Engineer: The target is a plasmid stabilization system protein from Rhodospirillales: MTSPRLARMSPAAQTWYLAEIAYISERNPDAAAKISKMIRAARQTLADYPNIGPQGRAPGTRRMVIGPYVLTVRLRRGESEIIHIRHGRQADRSKD

The starting design is a 91-residue minibinder: MEKEEIRKKLEEVLKQLESGDKNAAKNFMKLPKEIRKIAFRALVKVLKKAGDKDQAEELESVAEKPSEGKMKKLAKALKIMLKKAIEVLKQ

This is the structural model for those sequences.
Amino acid sequence: MTSPRLARMSPAAQTWYLAEIAYISERNPDAAAKISKMIRAARQTLADYPNIGPQGRAPGTRRMVIGPYVLTVRLRRGESEIIHIRHGRQADRSKD
Amino acid sequence: MEKEEIRKKLEEVLKQLESGDKNAAKNFMKLPKEIRKIAFRALVKVLKKAGDKDQAEELESVAEKPSEGKMKKLAKALKIMLKKAIEVLKQ
């Protein structure tokens, strides 16, 4: 099991993440791996610095911009959890 | 089992997922373990290459011991993984 030094992903965020990595890897596995590394690094940062980033839209949440993605993070009992992931507006793609 | 037979079985589940068939998750779970592993293989490889060990291990665990709840939650990712696995099997 991964150490507590990685922020958790909610089931919805995890599903979105896995679908995105799978989608990208269809065309470019190396790009998918780089994105996976980038998100993992963000999870490590959030574990170490749970209050990083500007306040999110909803109370009790924060935003973290990672490449073309925006992570919504909730703090609970001193631990960050990624509860939502989306593309940023400039990086939005057509619906698949 | 032959590649063609494996591909056909995966295509049946993909069709069910795309049509919103409520039994798609159960039908995926009924597939032999080896076939379930093929469906996840490409994504697991990418995650391992990236060092995302916790997510790779979780997918491997789902292939070994799936649950209906987990499969339903992963349905979007499963559709994409099946499309890739089917493409690989055509080669």

Where do they meet?

Analyst: Mostly along the target's helices, from Q14 to R43. Binder helices 3, 4 and 5 cover a nonpolar patch around target Y17, L18, I21 and A22, while binder D52 and D54 face target R40 and R43. All structures and outcomes here are computed predictions, not measurements.

Engineer: In which direction does the first step, E87K, push binding?

Analyst: Nowhere; predicted binding stays put, so E87 remains. Neither side chain makes steady target contact from this helix 5 position.

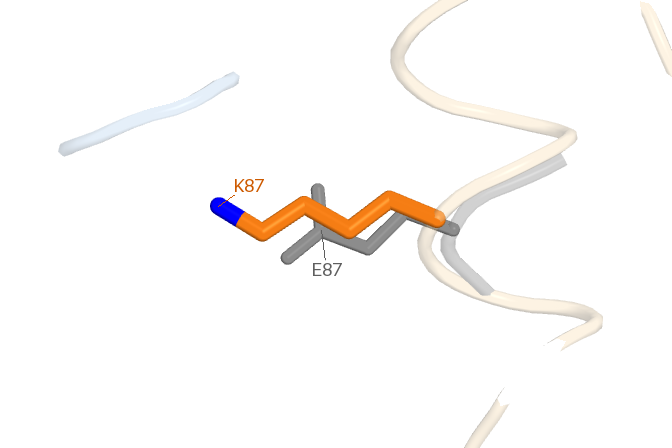
E87K, with the old side chain gray and the new one orange; target residues, blue in close-ups, are too distant to appear. Only one of the repeated predictions is pictured each time, with dashes for its possible hydrogen bonds; the text follows the consensus of the predictions, so the two can differ.

Engineer: Is binding better after V62I, or not?

Analyst: Better, by prediction, making this the best design so far. Neither residue holds a target contact from helix 4. Binder V46 trades target A33 for S25, but the contacts don't really explain the gain.

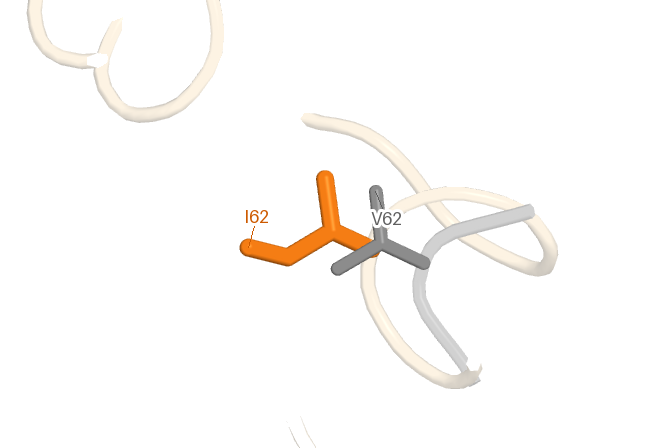
V62I, with no target residue near enough to draw.

Engineer: True or false: the D54E plus L59D variant binds about as well as the best design so far.

Analyst: False; it's predicted to bind far worse, with no reliable placement on the target. On helix 4, D54 had salt bridges to target R40 and R43, and L59 lay against target L18. Burying a charge beside that leucine is a plausible cost, though the mutations aren't separated.

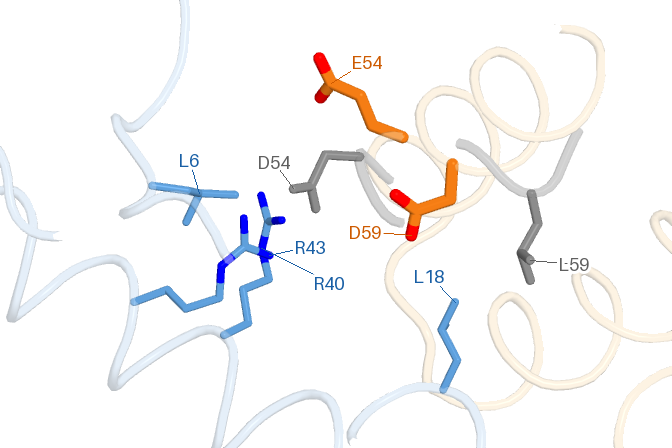
D54E and L59D overlaid on the earlier pose, with target L6, L18, R40 and R43.

Engineer: What happens if we go with K53E and Q55E?

Analyst: Predicted binding gets much weaker. On helix 4, K53 only grazed target R40. E55 keeps glutamine's hydrogen bond to target Q14 but loses its packing against M9 and Y17, and binder D54 loses target R43. Extra acids may unsettle this already acidic stretch.

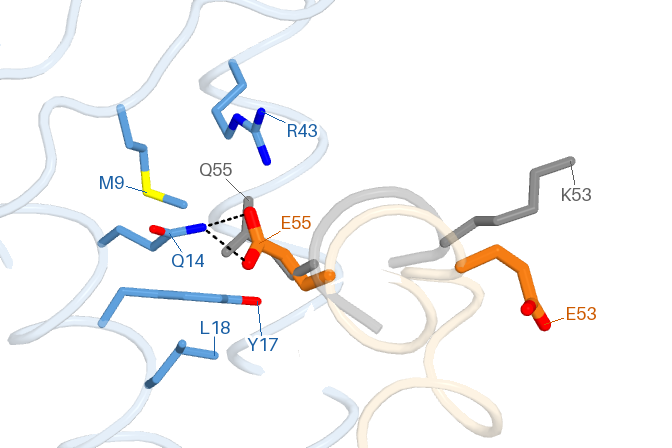
K53E and Q55E, with target M9, Q14, Y17, L18 and R43.

Engineer: Would E58F hurt how the binder sticks?

Analyst: No, it's expected to help, and it carries forward. The helix 4 glutamate hardly reached target Q14, whereas phenylalanine rests against both Q14 and L18. The ring probably extends coverage of the nonpolar patch.

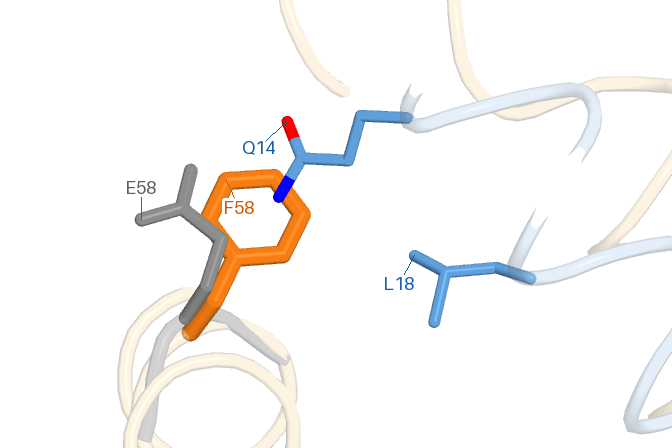
E58F, with target Q14 and L18.

Engineer: Which way does E87K push binding on this new background?

Analyst: Neither way in the prediction, so it isn't kept. The lysine now brushes target E26, apparently too lightly for the opposite charges to matter.

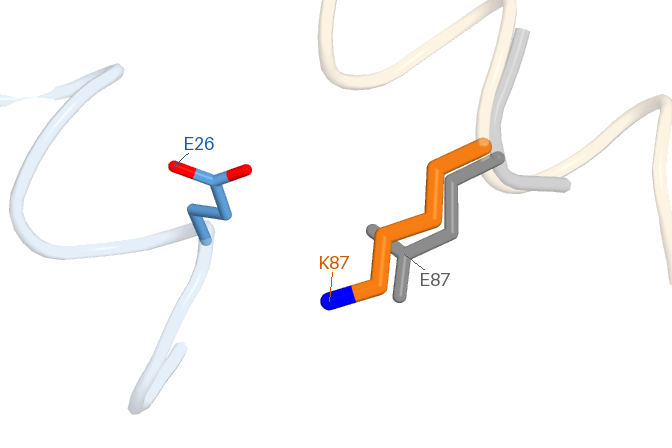
E87K, with target E26.

Engineer: Is binding better after L43Y with K73L?

Analyst: No, it's predicted to be far worse, and no dependable pose emerges. L43 on helix 3 sat against target I21 and A22, while K73 on helix 5 made a backbone hydrogen bond to target T15. Tyrosine may be too bulky there, but either mutation could be responsible.

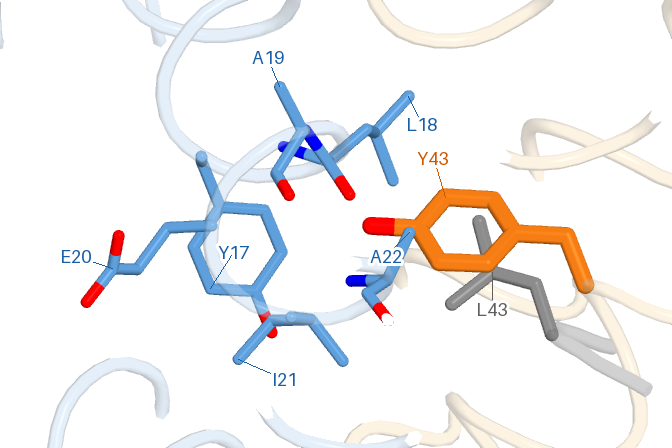
L43Y overlaid on the earlier pose, with target Y17 through A22.

Engineer: Claim: L47I leaves binding about equal. True or false?

Analyst: False; modelled binding is worse. On helix 3, leucine touched the target only lightly. Isoleucine packs against target L18, I21 and A22, but the binder shifts and its L43 loses I21 and A22. The branched replacement seems to gain contacts at its neighbor's expense.

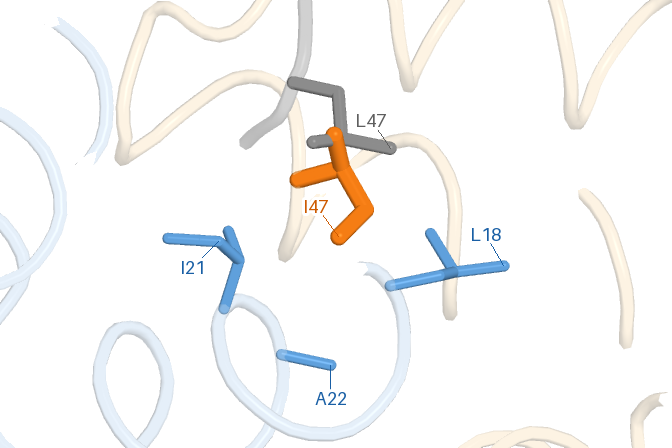
L47I, with the old binder overlaid on the new pose beside target L18, I21 and A22.

Engineer: What happens to binding with A50K?

Analyst: It's predicted to weaken sharply, leaving no trustworthy pose. This helix 3 alanine sits against target A33, where there is probably too little room for a long, charged side chain.

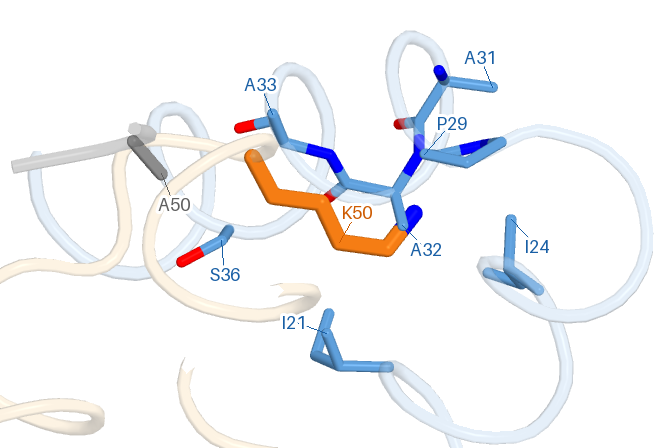
A50K overlaid on the earlier pose, with target residues including P29, A32, A33 and S36.

Engineer: Would F58K hurt?

Analyst: Yes, it's predicted to hurt badly. Lysine only skims target Q14 and gives up the ring's contact with L18. Binder L74 picks up that leucine, but binder A77 and I80 lose target L18 and A19, respectively. A flexible, charged chain seems a poor cover for this patch.

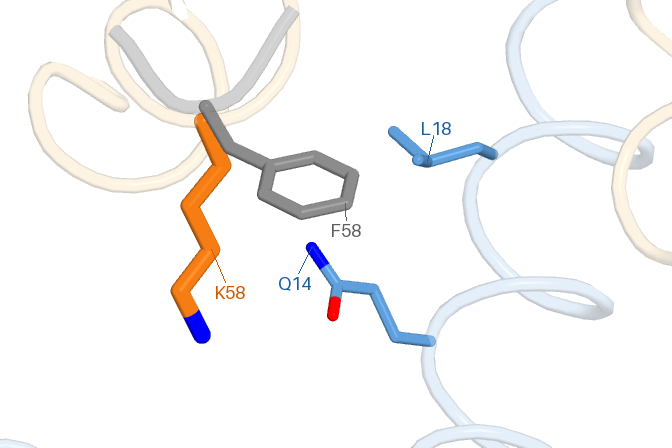
F58K, with target Q14 and L18.

Engineer: In which direction does Q55A push binding?

Analyst: Steeply downward, by prediction. Glutamine hydrogen-bonded to target Q14 and lay against M9 and Y17. Alanine makes only faint contacts, and the pose shifts, with binder L43 and V46 losing packing. Position 55 may help hold the binder in register.

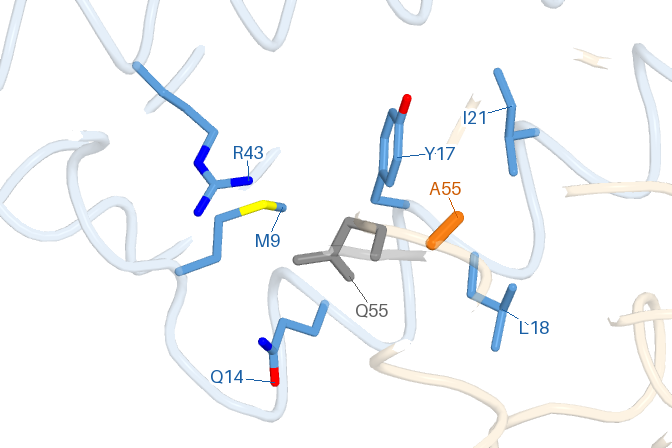
Q55A, with target M9, Q14, Y17, L18, I21 and R43.

Engineer: Is binding better after D52E, or not?

Analyst: Not; it's computed to be far worse. This loop residue keeps its hydrogen bonds to target Y17 and S36 and adds packing. However, binder L43 loses target I21, binder V46 loses target A32 and A33, and binder E87 nears the like-charged target E26. The extra methylene may wedge helix 3 away.

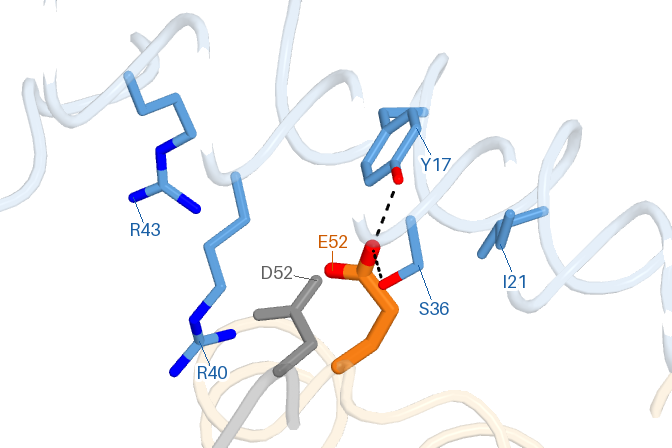
D52E, with target Y17, I21, S36, R40 and R43.

Engineer: True or false: the F58Q variant and the best design so far bind about equally.

Analyst: False; the variant is predicted to bind worse. Glutamine gains a hydrogen bond to target Q14 but leaves L18, suggesting that nonpolar packing is worth more here.

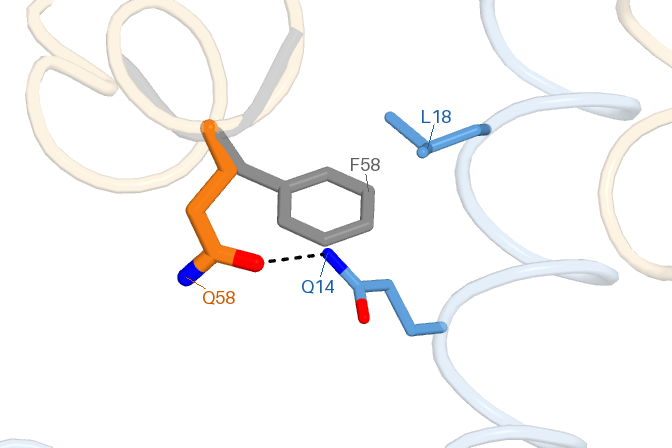
F58Q, with target Q14 and L18.

Engineer: What happens if the step is L74Y?

Analyst: Modelled binding gets weaker. The helix 5 leucine just grazed target T15 and L18, while tyrosine lies against P11, Q14 and T15 and hydrogen-bonds to Q14. Those added contacts don't explain the decline.

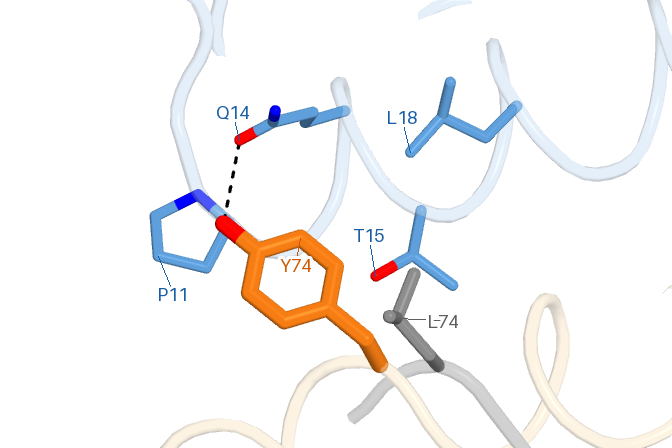
L74Y, with target P11, Q14, T15 and L18.

Engineer: Would L59P hurt binding?

Analyst: Yes, severely, according to the prediction. Proline scarcely reaches target L18, which leucine packed against, and binder Q55, A77 and I80 each lose a contact, despite gains elsewhere. Lacking a backbone NH, proline probably also distorts helix 4.

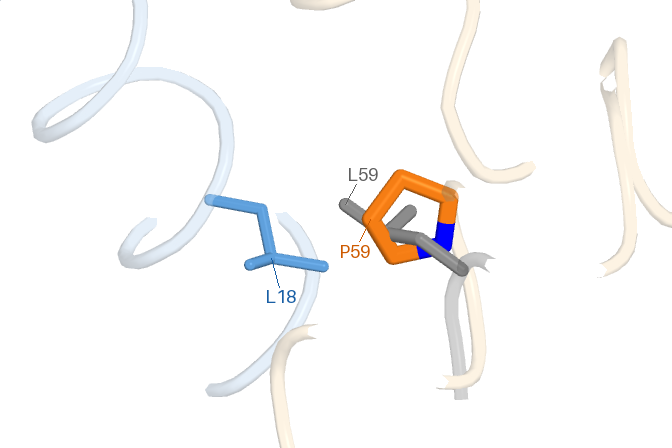
L59P, with target L18.

Engineer: Which way do Q55N and I80G together push binding?

Analyst: Upward, by prediction, and both join the best design so far. Asparagine keeps the hydrogen bond to target Q14 and the packing on Y17, trading M9 for L18. On helix 5, glycine gives up isoleucine's packing against target A19, A22, Y23 and E26. Meanwhile, binder A50 gains target S36 and K37, and binder D52 forms a salt bridge with target R43. Smaller side chains may let the binder settle closer, but neither mutation can be credited alone.

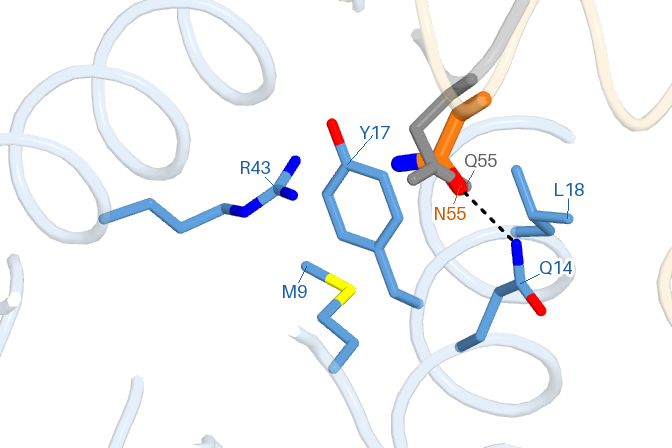
Q55N, with target M9, Q14, Y17, L18 and R43.

Engineer: Is binding better after L43F plus K49M?

Analyst: No, it's predicted to be worse. On helix 3, phenylalanine adds target L18 and S25 to leucine's contacts, but methionine loses lysine's salt bridge to target D30. Binder N55 also loses target Y17. The missing charge, the larger ring or both could be the cause.

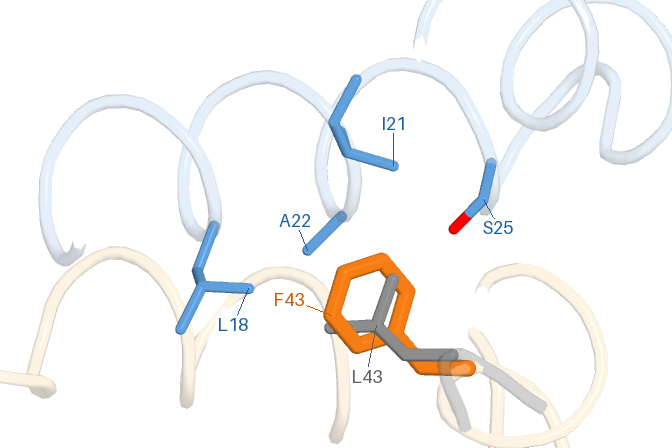
L43F, with target L18, I21, A22 and S25.

Engineer: Claim: with K49R, binding is about the same. True or false?

Analyst: True, as modelled, so K49 stays. Arginine keeps both the salt bridge to target D30 and the contact with A33, so either positive side chain seems to serve.

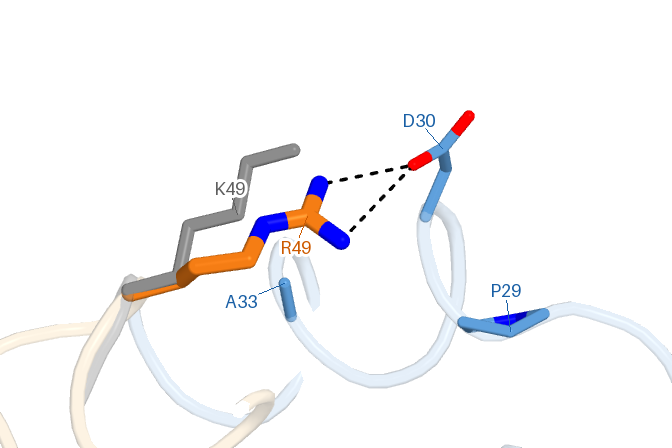
K49R, with target P29, D30 and A33.

Engineer: Which design comes out best overall?

Analyst: The one carrying Q55N, E58F, V62I and I80G, predicted to bind far better than the start, with a confidently modelled interface: MEKEEIRKKLEEVLKQLESGDKNAAKNFMKLPKEIRKIAFRALVKVLKKAGDKDNAEFLESIAEKPSEGKMKKLAKALKGMLKKAIEVLKQ

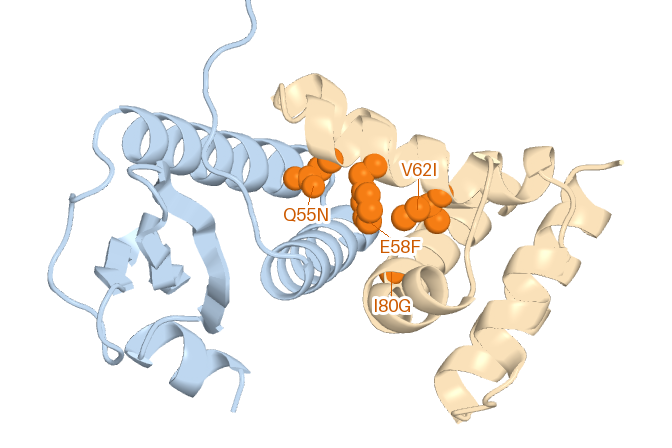
The final complex, with the target pale blue, the binder pale orange and side chains that differ from the start as orange spheres.

Engineer: So what does this target want from a binder?

Analyst: The predictions favor nonpolar cover for target L18, I21 and A22, supplied by binder F58, L59, L43 and A77. Around that, they favor an amide at binder 55 bonding to target Q14, a short aspartate at 52 meeting target Y17 and R43, and a small residue at 50. Binder D54 also pairs with target R43, and lysine or arginine at 49 pairs with target D30. Isoleucine is preferred at 62 despite making no steady contact, while glycine at 80 is supported only alongside N55.

They disfavor charged or polar residues at binder 58, proline at 59, alanine at 55, lysine at 50, glutamate at 52, isoleucine at 47 and tyrosine at 74. Aromatics at 43 and acids at 55 or 59 are suspect, though seen only in paired mutations. Added contacts alone are a poor guide, since several variants gain them and are still predicted to bind worse.